# Side-chain changes in a nanobody designed against an Oceanospirillum cyclase

A protein surface that mixes hydrocarbon with charge poses an awkward chemical problem: a binder must cover the nonpolar parts without stripping water from polar groups it cannot pair. The target here, a cyclase from Oceanospirillum (possibly a single domain of it), offered such a surface to a nanobody. All structures and effects described below were predicted by computer, and none was confirmed by experiment.

Target sequence: MAMFVVNHKVNDFSTWKLVYDAHQATRNKFGIHDHFVIQSENDPNDVTIIGEGTEQHLRAFLASDELLNAMHSAGVIGEPKVIVGEDCL

Starting nanobody: DVQLVESGGGVVQPGGSLRLSCVASGYTVSSLVVGWYRQAPGKEREKVAHIDPFGNIEYADSAKGRFTISRDESKNTVYLQMNSLRPEDTAAYYCRAGRFLALEQYWGQGTLVTVSS

Backbone model:
Amino acid sequence: MAMFVVNHKVNDFSTWKLVYDAHQATRNKFGIHDHFVIQSENDPNDVTIIGEGTEQHLRAFLASDELLNAMHSAGVIGEPKVIVGEDCL
Amino acid sequence: DVQLVESGGGVVQPGGSLRLSCVASGYTVSSLVVGWYRQAPGKEREKVAHIDPFGNIEYADSAKGRFTISRDESKNTVYLQMNSLRPEDTAAYYCRAGRFLALEQYWGQGTLVTVSS
């Protein structure tokens, strides 16, 4: 299992969160499991998502049309920042 | 900016083959998610295949076993080899590309494939 951290800006958190929650079935299909959704203290539209999946599933999901379409619908702005790696604890 | 030019469409008989080409400029194709999409008259545009910067390939169910997507970095080109063509493959075929994880997507103008006797 690999861990992922995704950070991006959104137009409006409440709108983004509705689309994100509706997208859970698609994430489950790819074997992706979120653990945390974090808003920055200083910017409620600066959102970080932390979760896990196999490296193969994460790469397939991150390149998928399903995610691309969800990001457009959710009002994601700019390029997401993504870290994929191991939990070293 | 990425610019995309498709070619290779045409009229073929059922059972025939065509190879579509998508020539990219502005970025190296190995740094892009590049896909082929098609739209038949009266239908929604649908994915056929894509290749990503890690070399992973996805095919739609309708394409599996008959179509092959490939990439030639020396020509900055992505191909769709279409074998065992059927009348239901008749559509306009479009190349789409975007940088990995980027929201901006680029489309070619399309190339027409007609499969008929």

Residues are numbered sequentially along each chain, without an antibody numbering scheme. In the starting design, the nanobody's CDR2 and CDR3 loops lay against target helices carrying Arg59, Leu62, Ala63, Leu68 and Met71, with the target's acidic Asp65 and Glu79 also engaged. Every mutation was made in the nanobody, and each variant was compared with the template, the best design up to that point.

## Arginine in place of Gly98

Gly98, in CDR3, had no steady contact with the target. With arginine there, predicted binding was improved, and the variant became the template. The new side chain lay against the target's Leu68 and hydrogen-bonded to the backbone of Leu62, Ala63 and Ser64. Carbonyl oxygens at the end of a helix lack their usual partners, which probably made this a good berth for a positively charged hydrogen-bond donor.

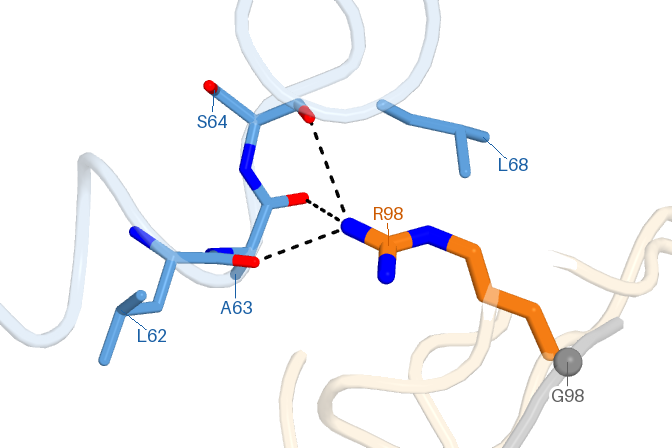
Arginine in place of Gly98 near the target's Leu62, Ala63, Ser64 and Leu68, with the old residue gray, the new orange and the target's residues blue. These views use one predicted model apiece and draw its polar contacts as dashes; the discussion ignores those that don't recur across predictions.

## Tyrosine in place of Phe100

The ring of Phe100, in CDR3, rested on the target's Leu62 and Ala63. Tyrosine left predicted binding essentially unchanged, and the template was retained. It covered the same two residues, and its hydroxyl apparently added little.

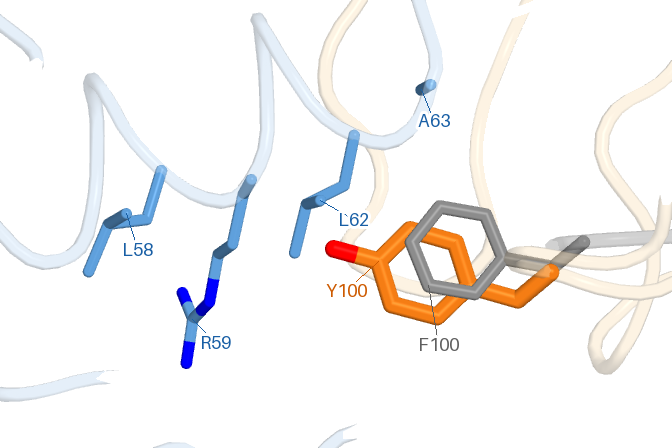
Tyrosine in place of Phe100, beside the target's Arg59, Leu62 and Ala63.

## Glycine in place of Phe54, tyrosine in place of Phe100, phenylalanine in place of Leu101

Phe54, in CDR2, touched the target's Arg59. In CDR3, Phe100 covered the target's Leu62 and Ala63, while Leu101 met Leu62, Glu79 and Val82. This variant scored about level with the template and was set aside. Gly54 had no lasting contact, but Tyr100 now reached the target's Arg59, and Phe101 kept Leu62 and Val82. Losses and gains may have cancelled.

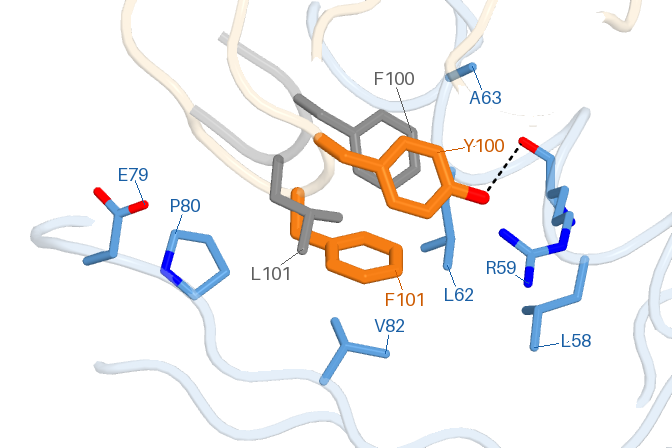
Tyrosine in place of Phe100 and phenylalanine in place of Leu101, with the target's Arg59, Leu62, Ala63 and Val82.

## Tyrosine in place of Phe54 and Phe100, alanine in place of Leu101

The same three residues, which spanned the target from Arg59 to Val82, were changed in a different combination. The variant came out ahead in the prediction, and all three mutations were carried forward.

Tyr54 stayed on the target's Arg59, Tyr100 added packing and a hydrogen bond to that residue's backbone, and Ala101 touched only Leu62. The backbone of the nanobody's Leu103 and Glu104 gained hydrogen bonds to the target's Glu79. A smaller residue at 101 may have let the loop settle closer, although no single mutation could be credited.

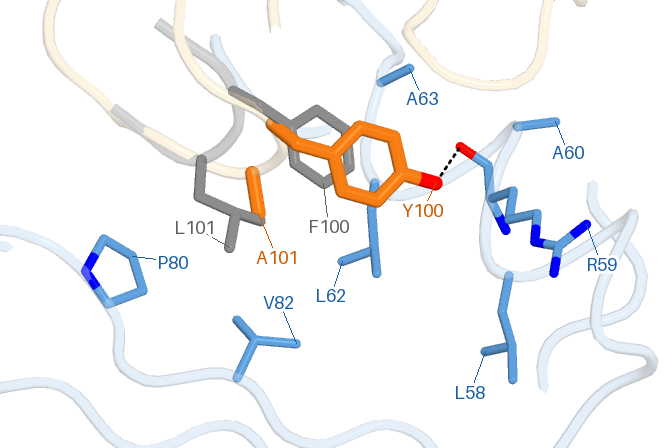
Tyrosine in place of Phe100 and alanine in place of Leu101, with the target's Arg59, Leu62, Ala63 and Val82.

## Serine in place of Ala102, glutamate in place of Gln105

Within CDR3, Ala102 only grazed the target's Leu68 and Glu79, and Gln105 leaned on Leu68. Predicted binding was greatly improved, making this the new template.

Ser102 hydrogen-bonded to the target's Glu79, and Glu105 remained against Leu68. Farther away, the nanobody's Tyr54 spread onto the target's Glu55 and Gln56, while Tyr100 and Leu103 each lost a hydrogen bond. A small hydroxyl plausibly suited the neighbouring carboxylate better than a methyl group, but the two mutations were never separated.

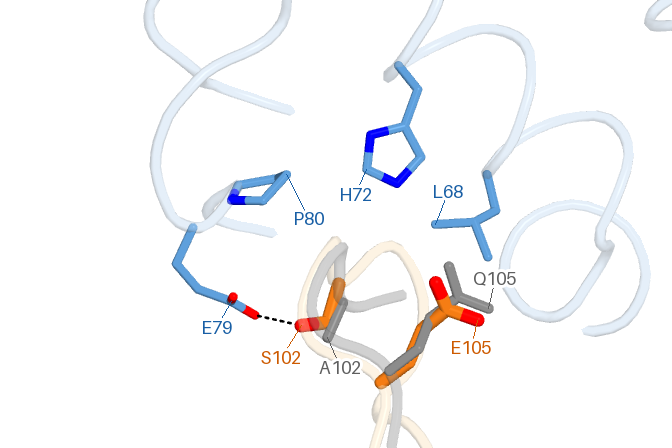
Serine in place of Ala102 and glutamate in place of Gln105, near the target's Leu68, His72 and Glu79.

## Phenylalanine in place of Tyr54

Tyr54 lay across the target's Glu55, Gln56 and Arg59. Without its hydroxyl, the variant scored far below the template. Phe54 touched only Arg59, and the nanobody's nearby Asn56 lost its hydrogen bonds to the target's Gln56. The hydroxyl seemed to help seat CDR2 on this polar stretch of helix.

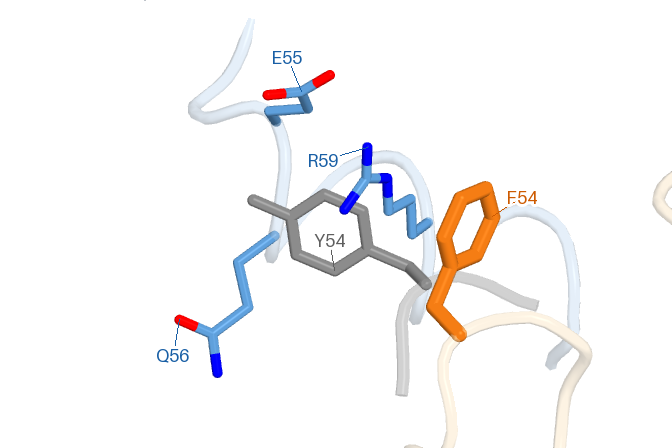
Phenylalanine in place of Tyr54, beside the target's Glu55, Gln56 and Arg59.

## Arginine in place of Asp52, tryptophan in place of Tyr100, valine in place of Leu103

Asp52, in CDR2, touched the target's Ala63, and Tyr100 covered Arg59, Leu62 and Ala63. Leu103, in CDR3, sat among the target's Met71, His72, Val76 and Ile77. By the model, this variant was much less likely to bind. It could not be placed reliably on the target, so crowding near Ala63 and poorer filling of the patch around Met71 remained conjectures.

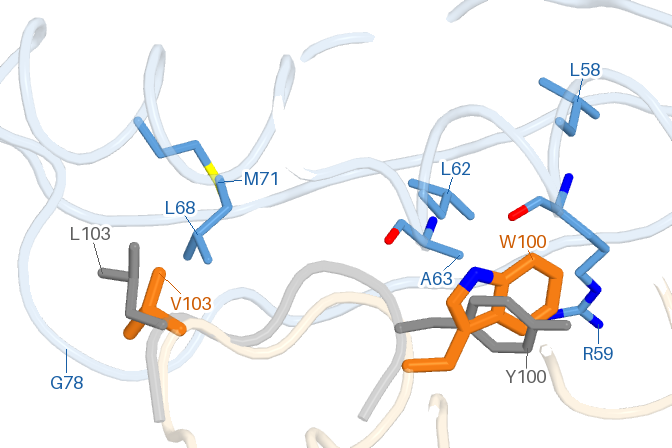
Tryptophan in place of Tyr100 and valine in place of Leu103, laid onto the template's pose near the target's Leu62, Ala63 and Met71.

## Glycine in place of Arg98, lysine in place of Arg99, glutamate in place of Tyr100

Of these consecutive CDR3 residues, Arg98 bonded to the target's Ala63 backbone and touched Leu68, Arg99 formed a salt bridge with Glu79, and Tyr100 covered Arg59, Leu62 and Ala63. Predicted binding was sharply reduced. Neither Gly98 nor Lys99 held a steady contact, even though lysine kept the charge. Glu100 paired with the target's Arg59 and touched Leu62, which apparently could not make up the losses.

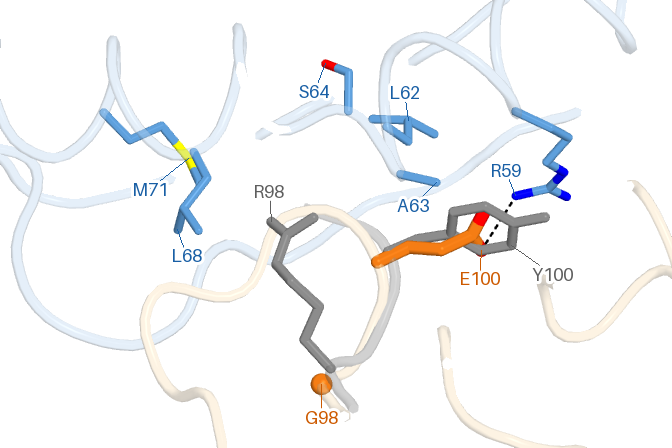
Glycine in place of Arg98 and glutamate in place of Tyr100, with the target's Arg59, Leu62, Ala63 and Leu68.

## Aspartate in place of Arg98, phenylalanine in place of Ala101, lysine in place of Glu104

Arg98 held the target's Ala63 backbone, Ala101 shared a backbone hydrogen bond with Leu62, and Glu104 sat near the like-charged Glu79. The variant fell far behind in the prediction, with no dependable binding geometry. Aspartate cannot donate hydrogen bonds to carbonyls, and that loss may have outweighed any relief of charge repulsion by lysine.

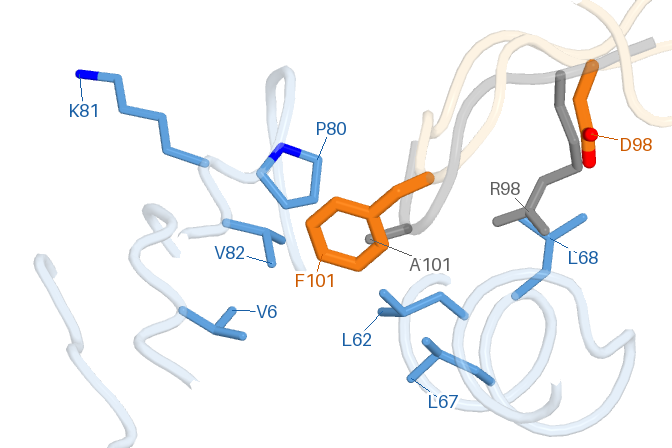
Aspartate in place of Arg98 and phenylalanine in place of Ala101, near the target's Leu62, Leu68 and Val82.

## Aspartate in place of Tyr100

Here the ring covering the target's Arg59, Leu62 and Ala63 was exchanged alone. The mutation was expected to hurt binding badly. Asp100 formed a salt bridge with Arg59 and still touched the other two, but the nanobody's Tyr54 slipped off the target's Glu55 and Gln56. An exposed ion pair was probably a poor substitute for a broad ring over a largely nonpolar patch.

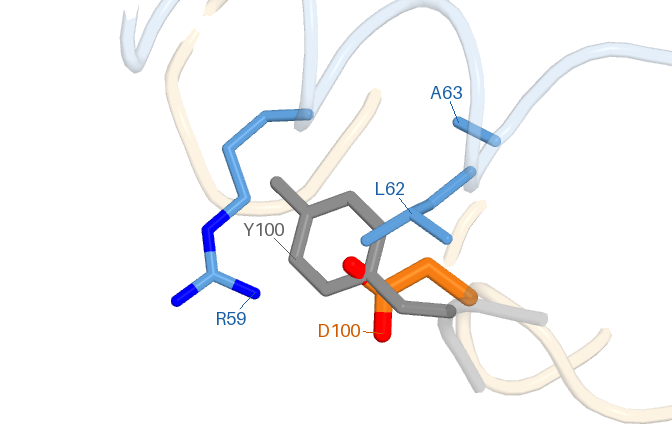
Aspartate in place of Tyr100, beside the target's Arg59, Leu62 and Ala63.

## Isoleucine in place of Asn56, glutamate in place of Tyr100, threonine in place of Glu104

Asn56, in CDR2, hydrogen-bonded to the side chain and backbone of the target's Gln56. Tyr100 covered the target's Arg59, Leu62 and Ala63, and Glu104 lay near Glu79. This variant scored below the template.

Ile56 merely packed against the target's Gln56, Glu100 paired with Arg59 but left Ala63, and Thr104 hydrogen-bonded to Glu79. As in both earlier variants with an acid at 100, the nanobody's Tyr54 lost the target's Glu55 and Gln56. Threonine may have softened the setback, but its effect was not isolated.

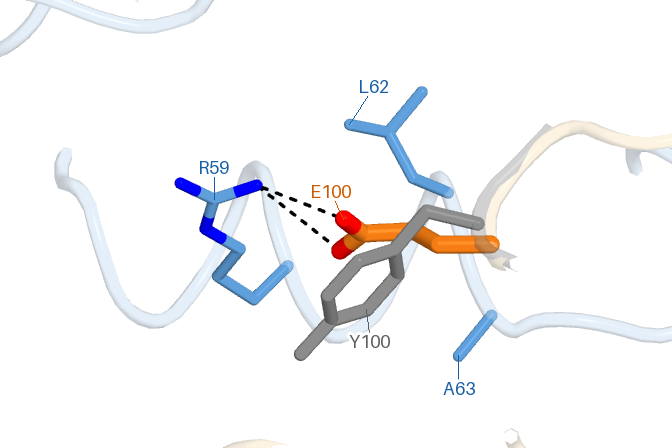
Glutamate in place of Tyr100, beside the target's Arg59, Leu62 and Ala63.

## Phenylalanine in place of Arg98

Arg98 combined a hydrogen bond to the target's Ala63 backbone with packing on Leu68. Phenylalanine reduced predicted binding severely and left the nanobody's placement uncertain. A ring offers nonpolar surface but no hydrogen-bond donor, suggesting that bulk alone was insufficient here.

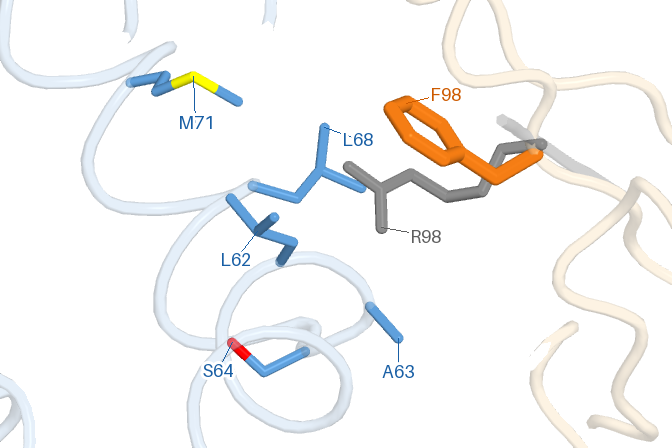
Phenylalanine in place of Arg98, laid onto the template's pose near the target's Ala63, Ser64 and Leu68.

## Tyrosine in place of His50, leucine in place of Arg99, arginine in place of Tyr100

His50, in CDR2, touched the target's Ala63, Arg99 paired with Glu79, and Tyr100 covered Arg59, Leu62 and Ala63. The model judged this variant far less likely to bind and gave no trustworthy complex. Leucine could not keep the salt bridge, and Arg100 may have been repelled by the target's Arg59.

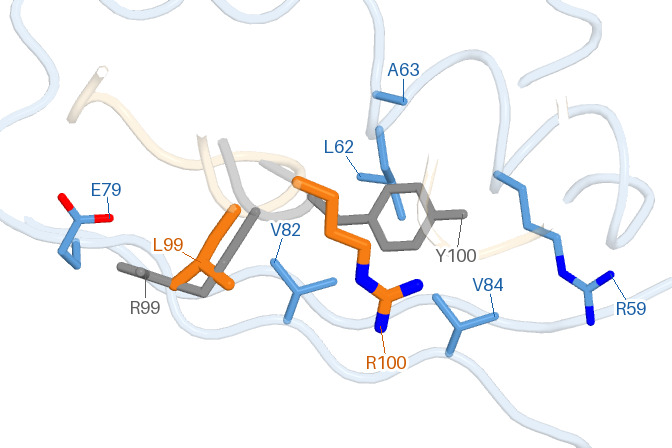
Leucine in place of Arg99 and arginine in place of Tyr100, with the target's Arg59, Leu62, Ala63 and Glu79.

## Arginine in place of Tyr54, leucine in place of Arg98, phenylalanine in place of Tyr100

Tyr54 spanned the target's Glu55, Gln56 and Arg59, Arg98 engaged Ala63 and Leu68, and Tyr100 covered Arg59, Leu62 and Ala63. The variant came out far behind in the prediction, and its position on the target was unresolved. Since the two rings at 100 had been interchangeable earlier, the mutations at 54 and 98 were the likelier causes.

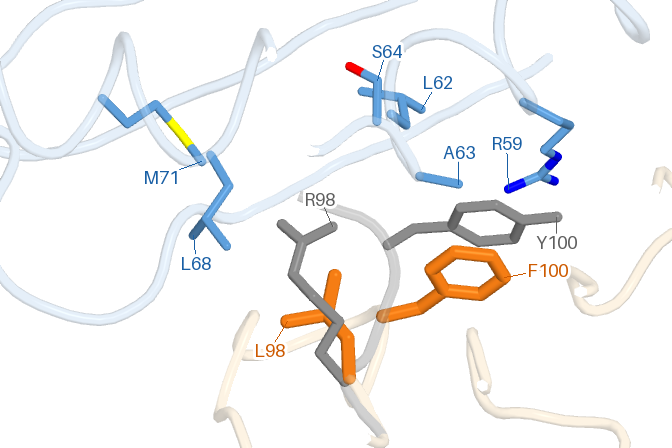
Leucine in place of Arg98 and phenylalanine in place of Tyr100, laid onto the template's pose near the target's Arg59, Leu62, Ala63 and Leu68.

## Histidine in place of Asn56 and Arg98

Both original residues hydrogen-bonded to the target's backbone, Asn56 at Gln56 and Arg98 at Ala63. Together the histidines were expected to hurt binding greatly, and no convincing arrangement emerged. Histidine is shorter than arginine and usually neutral, so it may have been unable to stand in at 98.

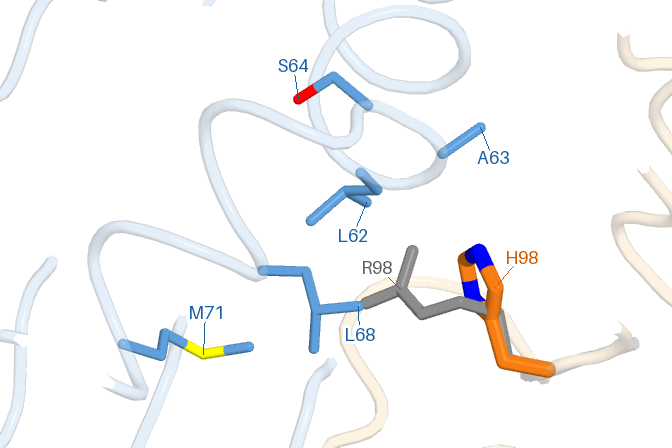
Histidine in place of Arg98, near the target's Leu62, Ala63, Ser64 and Leu68.

## Glycine in place of Arg98

This mutation restored the starting residue, removing the side chain that met the target's Ala63 and Leu68. The variant scored far below the template and had no reliable pose. The other adopted mutations apparently could not compensate for the missing arginine.

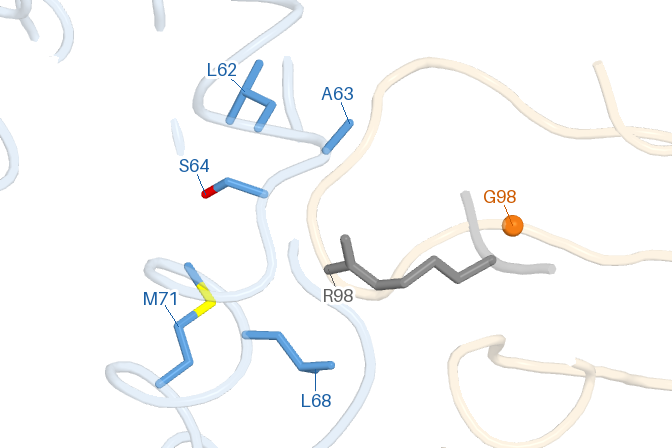
Glycine in place of Arg98, near the target's Leu62, Ala63, Ser64 and Leu68.

## The resulting design and the preferences of the site

The best design was the template established by Ser102 and Glu105, which also carried Tyr54, Arg98, Tyr100 and Ala101. It had a confidently modelled interface, and its predicted binding was far better than that of the starting nanobody.

Final nanobody: DVQLVESGGGVVQPGGSLRLSCVASGYTVSSLVVGWYRQAPGKEREKVAHIDPYGNIEYADSAKGRFTISRDESKNTVYLQMNSLRPEDTAAYYCRARRYASLEEYWGQGTLVTVSS

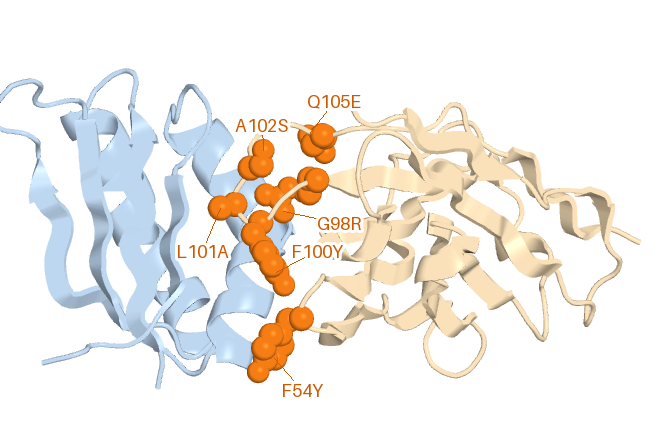
The final complex, with the target pale blue, the nanobody pale orange and side chains that differ from the start as orange spheres.

The predictions most clearly favored arginine at nanobody position 98, bonding to the target's backbone at the end of a helix, and tyrosine at 54, against the target's Glu55, Gln56 and Arg59. At 100 they favored an aromatic ring over the target's Leu62 and Ala63. Ala101, Ser102 and Glu105 were supported only in combination, with serine supplying a hydrogen bond to the target's Glu79.

Other contacts were present but never tested singly. The nanobody's Tyr37, Lys47 and Arg96 surrounded the target's Asp65, its Asn56 bonded to Gln56, its Arg99 paired with Glu79, and its Leu103 covered the patch around Met71. The predictions argued against replacing Arg98, removing the hydroxyl of Tyr54, or trading the ring at 100 for an acid, even one that formed a salt bridge with the target's Arg59.